# Mutations in a nanobody against a NIPSNAP domain-containing protein

The target was a NIPSNAP domain-containing protein from Burkholderiaceae.

Target sequence: MIIELRTYKLKVGALEQYVRLYREHGYALQSRALGEPLGWYTVDGGILSTVISLWRYDSHEDRAQKRANLAANQDWQAYLREVSPLFEAMNNQFLVPIQLGAEART

Starting nanobody, numbered sequentially along the chain: EVQLVESGGGVVQPGRSLRLSCAASGFYLGAFSMHWVRQAPGKGLEWIGNINLIGKTYYNPSLKSLVTISRDDSTNTLYLQMNSLRAEDTAIYYCARPSDDEDSRSVAALDYWGKGTLVTVSS

Computed backbone of the complex, before any changes:
């Protein structure tokens, strides 16, 4: 199992427009292809105008298949055309859970 | 159907410039990281650089001063500008795309390739 942390920094003043476009045009497509995210957040302190999302996959191969299916969707590509001008930067990180407490006995 | 077709190759003299084109069909080019890769005779694949979804470019440090990658989203076309060509730049030049919409920097992650265009730098 892997977790992907995705960080999007929006251009100044673009955060609300991005969130509206995602809610209206991106979320259903992405969730249908990838499953529901573990969480979606804006940053309230620190690097502002930033959105963070967390996604769970069974493996890197599972992620690659699901994201390839999403990327091939023409409505998703149209959505990306609308939102890509709003981004200043995009970054991702792959995380492996650290087992703590009772589940960590392996 | 995803297709990539390179053009603009040929025989050029050392010191000249050449621009290669890659016509993309079956997908919106600006939704993917797009890459140029080359293979000299008898050598392995050499990554040249890419342009990502937000228009940022990254280059192989050894080629950085010689190449520029650009795209035209209205014509769905990727470009490679090469300057001050040398005999060692003789190669087949490919455009390539990963399967997902992420900025992959690995040649192994590139799943869709054109047939390539041959550039021969010869005096």
């Amino acid at each position: 199992m892997i977790i992907e942390l995705r960080t999007y920094k929006l251009k100044v003043g673009a955060l609300e427009q991005y969130v509206r476009l995602y809610r209206e045009h991106g979320y259903a497509l992405q969730s249908r292809a990838l499953g529901e995210p573990l969480g979606w957040y804006t940053v309230d302190g620190g690097i502002l105008s930033t959105v963070i999302s967390l996604w769970r996959y069974d493996s890197h191969e599972d992620r690659a298949q699901k994201r390839a299916n999403l990327a091939a969707n023409q409505d998703w590509q149209a959505y990306l055309r609308e939102v890509s001008p709003l981004f200043e930067a995009m970054n991702n990180q792959f995380l492996v859970p650290i087992q703590l407490g009772a589940e960590a006995r392996t | 159907e995803v297709q990539l077709v390179e053009s603009g190759g040929g025989v050029v003299q050392p010191g000249r410039s050449l621009r290669l084109s890659c016509a993309a069909s079956g997908f919106y080019l600006g939704a993917f990281s797009m890459h140029w890769v080359r293979q000299a005779p008898g050598k392995g694949l050499e990554w040249i650089g890419n342009i990502n979804l937000i228009g940022k470019t990254y280059y192989n440090p050894s080629l950085k001063s010689l190449v520029t990658i650009s795209r035209d989203d209205s014509t769905n076309t990727l470009y490679l500008q090469m300057n001050s060509l040398r005999a060692e730049d003789t190669a087949i030049y490919y455009c390539a795309r990963p399967s997902d919409d992420e900025d992959s920097r690995s040649v192994a992650a590139l799943d869709y390739w054109g047939k390539g265009t041959l550039v021969t730098v010869s005096s």

All structures and binding effects described here were computed, not measured.

## S99P

According to the structural model, S99P greatly decreased binding relative to the starting design. Ser99, in the binder's CDR3, had only grazed the target's helical Ala68 and Ala71, yet with proline the nanobody could not be placed reliably. Proline restricts the backbone, so loop shape may have mattered more than those contacts.

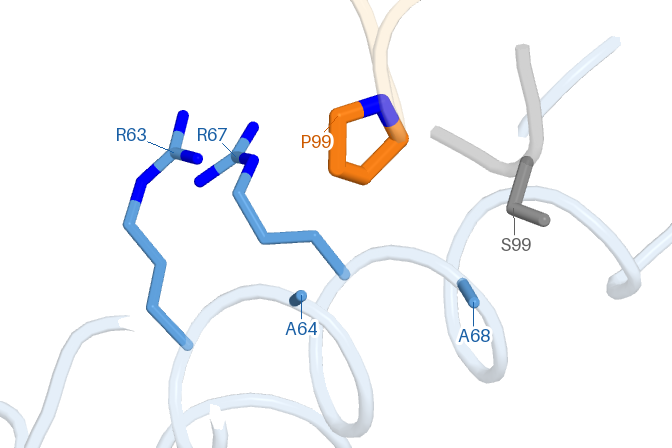
S99P, with the old side chain gray, the new one orange and target Arg63, Ala64, Arg67 and Ala68 blue. Each close-up shows one of several predicted models, with close polar atoms joined by dashes; the text goes by what most predictions agree on, which may be fewer bonds.

## F32L+E102T

For the F32L+E102T mutant, predicted binding strength shrank sharply. In CDR1, Phe32 had rested against target Ala71 and Gln77, while Glu102 in CDR3 had formed a salt bridge with target Arg67. No dependable complex emerged, and losing either the ring or the charge could have been responsible.

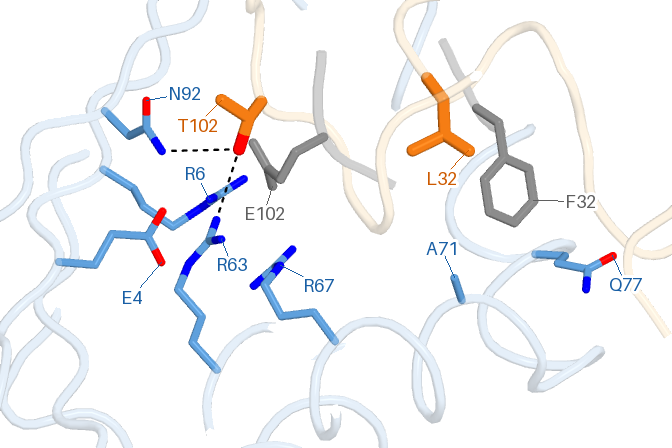
F32L+E102T, shown with target residues including Arg67, Ala71 and Gln77.

## L53K+I54V+D100N+D101L

L53K+I54V+D100N+D101L likely made the nanobody a much looser binder than the running best, still the starting design. In CDR2, Leu53 and Ile54 had covered the target's Leu80, Phe87, Ala89 and Met90; in CDR3, Asp100 and Asp101 had engaged its Arg67. The mutant had no clear binding mode, perhaps because it brought charge to a hydrophobic patch while removing acids beside an arginine.

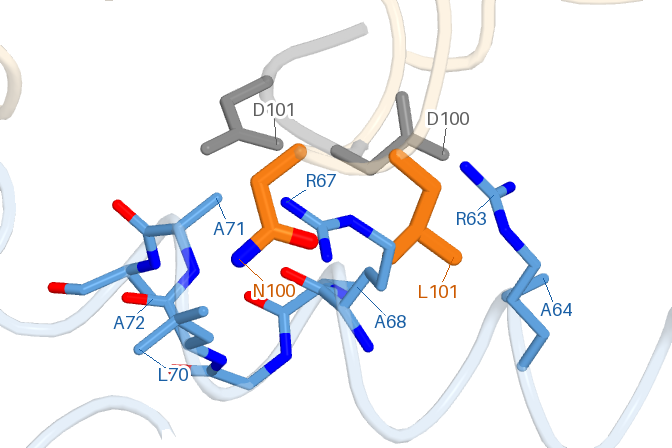
D100N and D101L, superimposed on the earlier design's pose, with target residues including Arg63, Ala64, Arg67 and Ala68.

## D101Q+E102Y

Modelled binding with D101Q+E102Y worsened severely. Both CDR3 acids had paired with target Arg67, and Asp101 had also hydrogen-bonded to target Trp76. With two neutral replacements the nanobody's position became uncertain, suggesting that the loop needed some negative charge here.

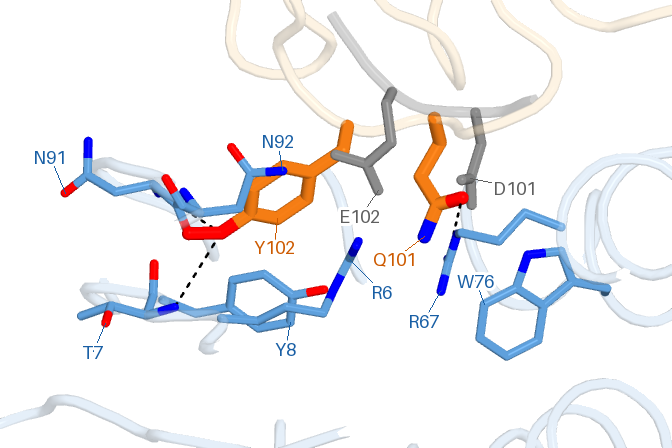
D101Q+E102Y, with target residues including Arg6, Arg67 and Trp76.

## Y58H+P98A+S99P+E102D

In silico, the affinity of Y58H+P98A+S99P+E102D improved over the start, and it became the running best. The shorter Asp102 traded target Arg67 for salt bridges to Arg6 and Arg63, though it stayed near the target's like-charged Glu4. The binder's Asp100 gained a bridge to Arg67.

Binder positions 58 (CDR2) and 98 (CDR3) made no lasting contact before or after, and Pro99 only brushed target Ala68 and Ala71. Since S99P alone had fared badly, removing the neighboring proline may have accommodated it, but no mutant isolated the source of the gain.

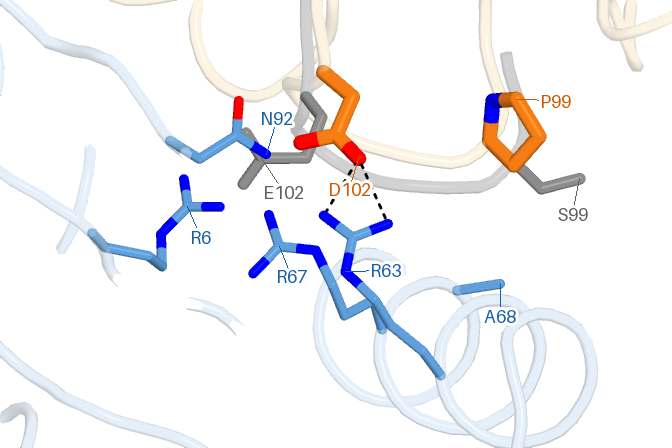
E102D and S99P, with target Arg6, Arg63, Arg67, Ala68 and Asn92.

## K56R+D102T

The structural model indicated that K56R+D102T decreased binding. Neither lysine nor arginine at CDR2 position 56 held a contact. Thr102 merely skimmed target Arg63, giving up both of the aspartate's salt bridges, and the binder's Asp100 lost its packing against target Arg67. The missing acid seemed the likelier cause.

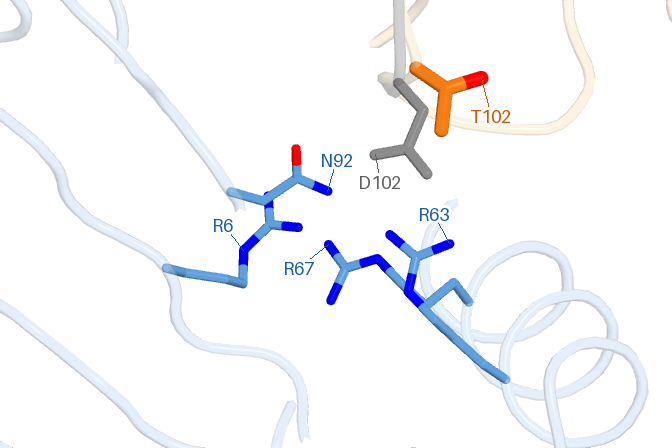
D102T, with target Arg6, Arg63, Arg67 and Asn92.

## Y28T+F32D

For Y28T+F32D, computed binding strength fell steeply. In CDR1, Tyr28 had lain against target Arg81 and made a backbone hydrogen bond to Gln77, which the binder's Phe32 also touched. No credible complex remained, plausibly because two small polar side chains could not cover this helical surface as the rings had.

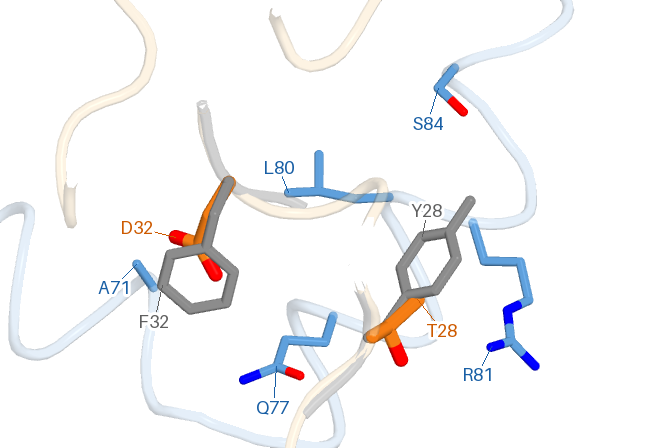
Y28T+F32D, overlaid on the earlier design's pose, with target residues including Ala71, Gln77 and Arg81.

## L53M+D100Y

L53M+D100Y was predicted to make a tighter binder, and both mutations were carried forward. Flexible Met53 occupied the same target patch as leucine had: Leu80, Ser84, Phe87 and Met90. Tyr100 gave up the aspartate's salt bridge but spread across the target's helical Ala64, Arg67 and Ala68.

The binder's Asp101 and Asp102 also lost their bridges to target Arg67 and Arg63, respectively. Better packing apparently outweighed those ion pairs, though the credit could not be divided between the mutations.

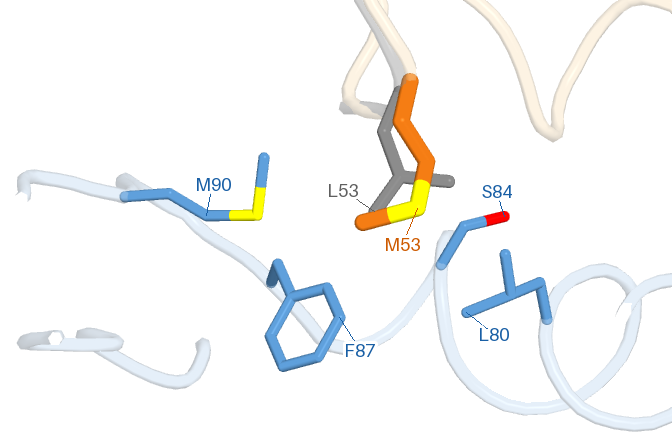
L53M, with target Leu80, Ser84, Phe87 and Met90.

## F32L+D101E

Predicted binding with F32L+D101E worsened greatly. The binder's Phe32 had still sat against target Ala71 and Gln77, whereas Asp101 now made only glancing contact with target Arg67 and Met90. Although hydrophobicity and charge were conserved, the model found no convincing arrangement, which hinted that side-chain shape mattered at one or both sites.

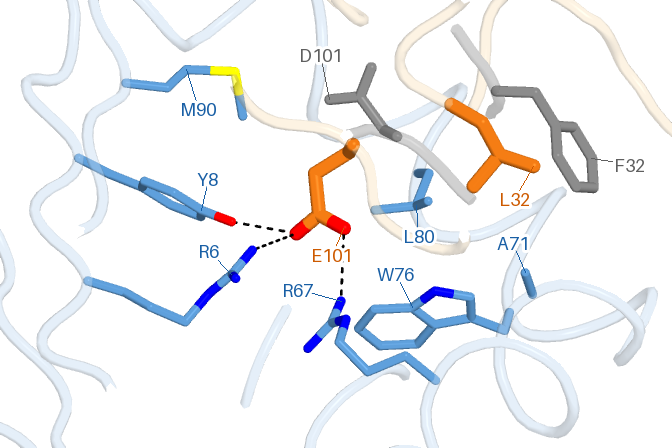
F32L+D101E, with target residues including Arg67, Ala71 and Met90.

## Y28R+I54L

In silico, the affinity of Y28R+I54L declined far below that of the running best. The binder's Tyr28 had leaned on target Arg81, and Ile54 on target Phe87 and the strand residues Ala89 and Met90. The mutant's orientation was unresolved. Arginine could have been repelled by Arg81, and leucine might have fitted the strand less well than β-branched isoleucine.

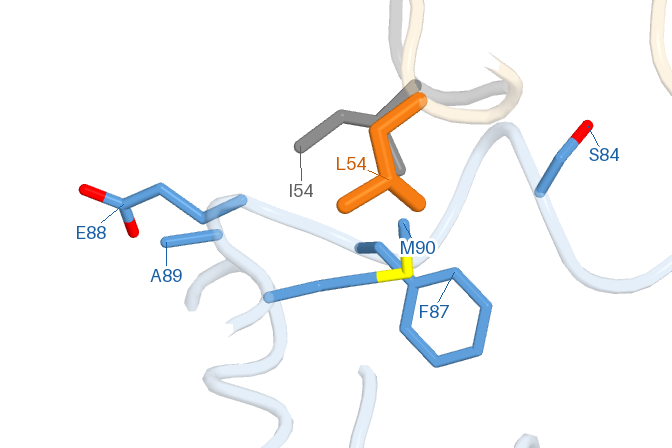
I54L, placed on the earlier design's pose, with target residues including Phe87, Ala89 and Met90.

## M53L+K56N+Y100D+S104Y

According to the model, M53L+K56N+Y100D+S104Y strongly decreased binding. In CDR2, Leu53 kept only target Ser84 and Met90, and Asn56 lightly touched the target strand from Glu88 to Met90. In CDR3, Asp100 regained its salt bridge to target Arg67 but lost Ala64 and Ala68, while Tyr104 made a new hydrogen bond to target Arg63.

The binder's Asp101 also gained bridges to target Arg6 and Arg67, while Asp102 came unfavorably near target Glu4. The added polar bonds apparently did not repay the lost packing.

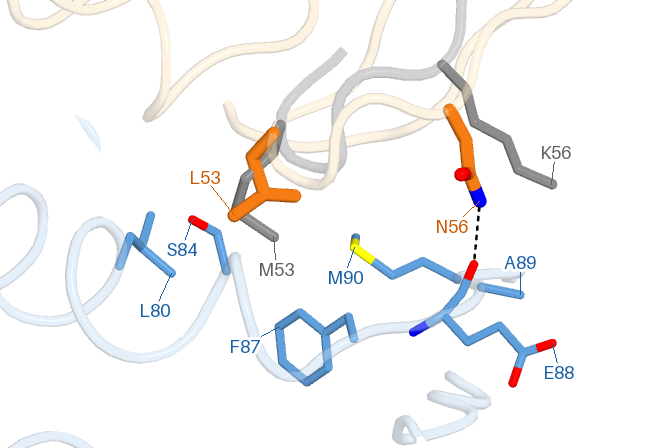
M53L and K56N, with target Leu80, Ser84 and Phe87 through Met90.

## Y100K

For the Y100K mutant, expected binding strength dropped sharply. The binder's tyrosine had covered target Ala64, Arg67 and Ala68, and this single mutation left no trustworthy placement. Lysine offers no flat face to the helix and would put a positive charge beside Arg67; both probably hurt.

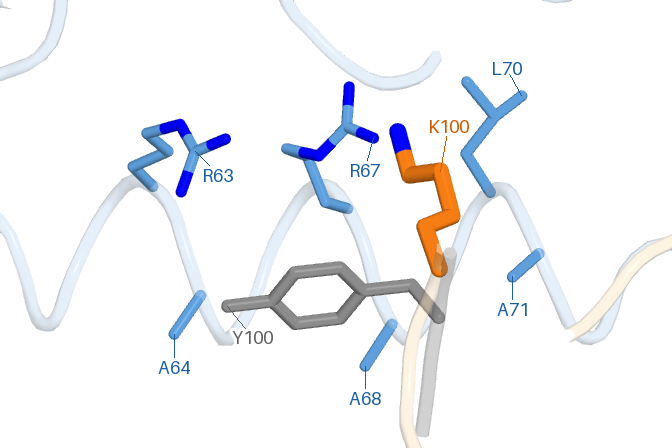
Y100K, superimposed on the earlier design's pose, with target residues including Ala64, Arg67 and Ala68.

## M53V+K56N

M53V+K56N likely made the nanobody a looser binder than the running best. Val53 scarcely reached target Leu80 and Ser84 and lost Phe87 and Met90 altogether. Asn56 added only faint contact with target Glu88, Ala89 and Met90. Valine was probably too short to span the patch that methionine had covered.

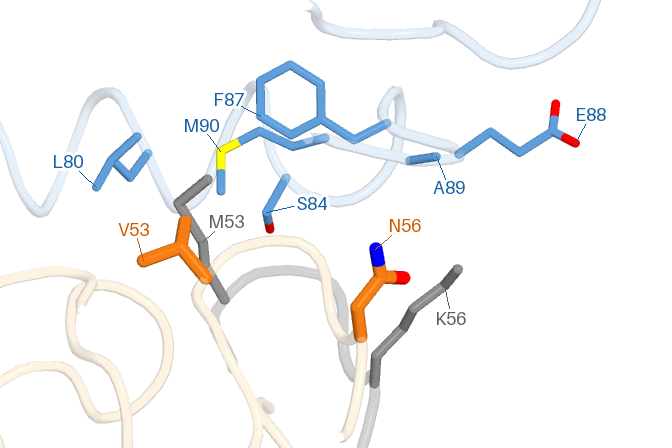
M53V+K56N, with target Leu80, Ser84 and Phe87 through Met90.

## Y28V

Computed binding with Y28V worsened by a wide margin. The binder's Val28 kept the backbone hydrogen bond to target Gln77 and nestled against both Gln77 and Arg81, so the contacts did not explain the loss. An aromatic ring may simply have offered the arginine a better surface.

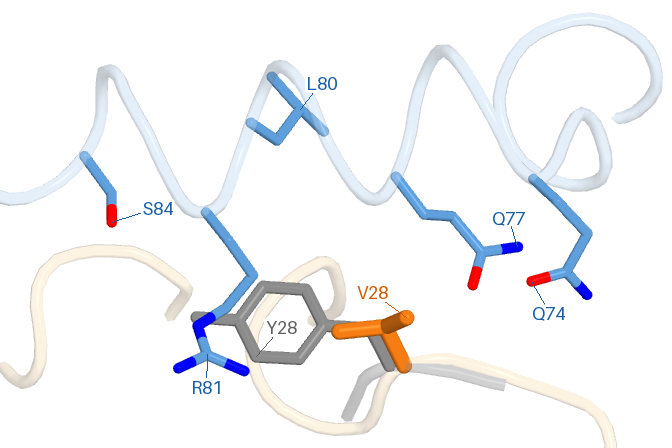
Y28V, with target Gln74, Gln77, Leu80, Arg81 and Ser84.

## Y28D+F32L

In silico, the affinity of Y28D+F32L declined steeply relative to the running best. Without the two CDR1 rings that had covered target Ala71, Gln77 and Arg81, the complex was poorly defined. Aspartate could in principle pair with Arg81, but it did not appear to compensate.

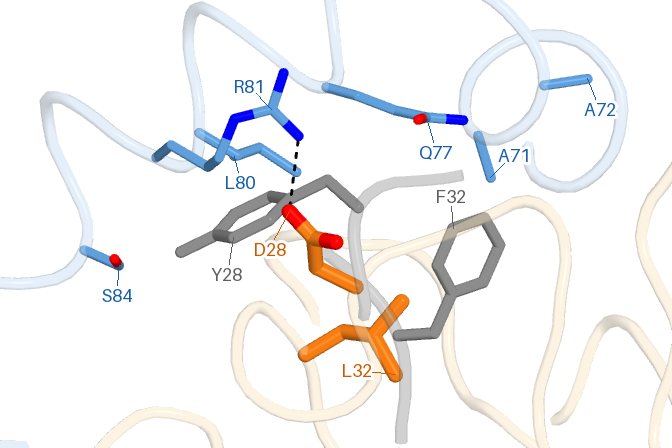
Y28D+F32L, with target residues including Ala71, Gln77 and Arg81.

## Y100E+D101M

In the structural model, Y100E+D101M greatly decreased binding. It removed the CDR3 ring lying across target Ala64, Arg67 and Ala68, along with the aspartate that brushed Arg67 and Met90. No reliable binding geometry resulted, consistent with an acid at position 100 being a poor substitute for tyrosine, though D101M may have contributed.

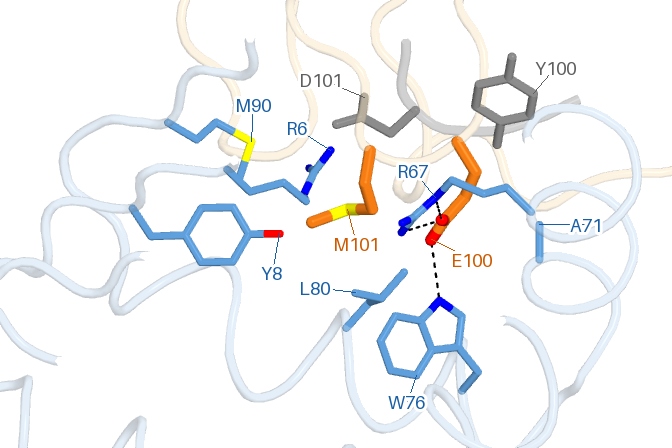
Y100E+D101M, with target residues including Arg67, Trp76 and Met90.

## D102E

For the D102E mutant, predicted binding strength grew, and the mutation was kept. In the running best, Asp102 no longer had a stable partner. Glutamate, the starting residue at this CDR3 position, formed a salt bridge with target Arg63, presumably because its extra methylene brought the charge within reach.

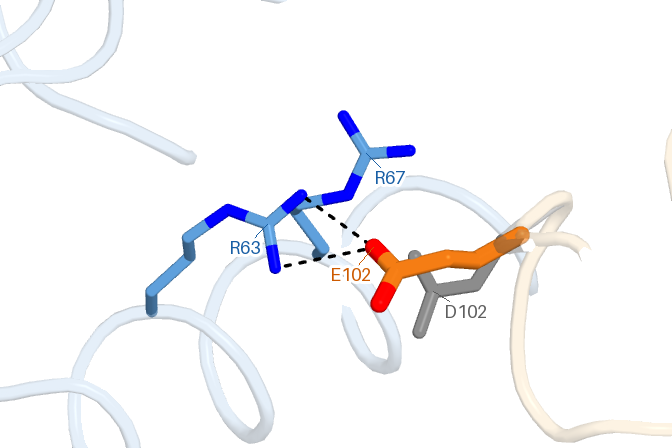
D102E, with target Arg63 and Arg67.

## The best design and what the target favored

The best design overall carried L53M+Y58H+P98A+S99P+D100Y and was predicted to bind far better than the start, with a confidently modelled interface.

Final sequence: EVQLVESGGGVVQPGRSLRLSCAASGFYLGAFSMHWVRQAPGKGLEWIGNINMIGKTHYNPSLKSLVTISRDDSTNTLYLQMNSLRAEDTAIYYCARAPYDEDSRSVAALDYWGKGTLVTVSS

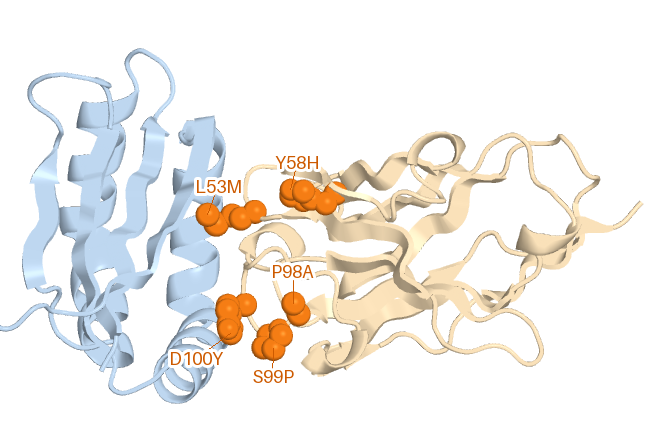
The whole final complex, with the target pale blue, the binder pale orange and side chains that differ from the start as orange spheres.

In CDR1, the predictions favored aromatic rings: Tyr28 against target Arg81, and Phe32 against target Ala71 and Gln77, although Phe32 was never changed alone. The binder's Ala31 added packing on target Gln77 and Leu80. Backbone hydrogen bonds joined binder Gly26, Tyr28 and framework Asp73 to target Gln74, Gln77 and Arg81, respectively.

In CDR2, they favored hydrophobic side chains, with a long Met53 spanning target Leu80, Ser84, Phe87 and Met90, and Ile54 covering target Phe87, Ala89 and Met90. In CDR3, they favored an aromatic Tyr100 across target Ala64, Arg67 and Ala68, followed by two acids: Asp101, with a backbone hydrogen bond to Arg67, and Glu102, long enough to reach target Arg63.

The predictions argued against valine at binder position 28, lysine at 100 and consecutive prolines at 98 and 99. On the less direct evidence of combined mutations, they also disfavored replacing Phe32 or Ile54, putting a short or charged residue at 53, neutralizing 101 or 102, and trading broad packing for extra salt bridges.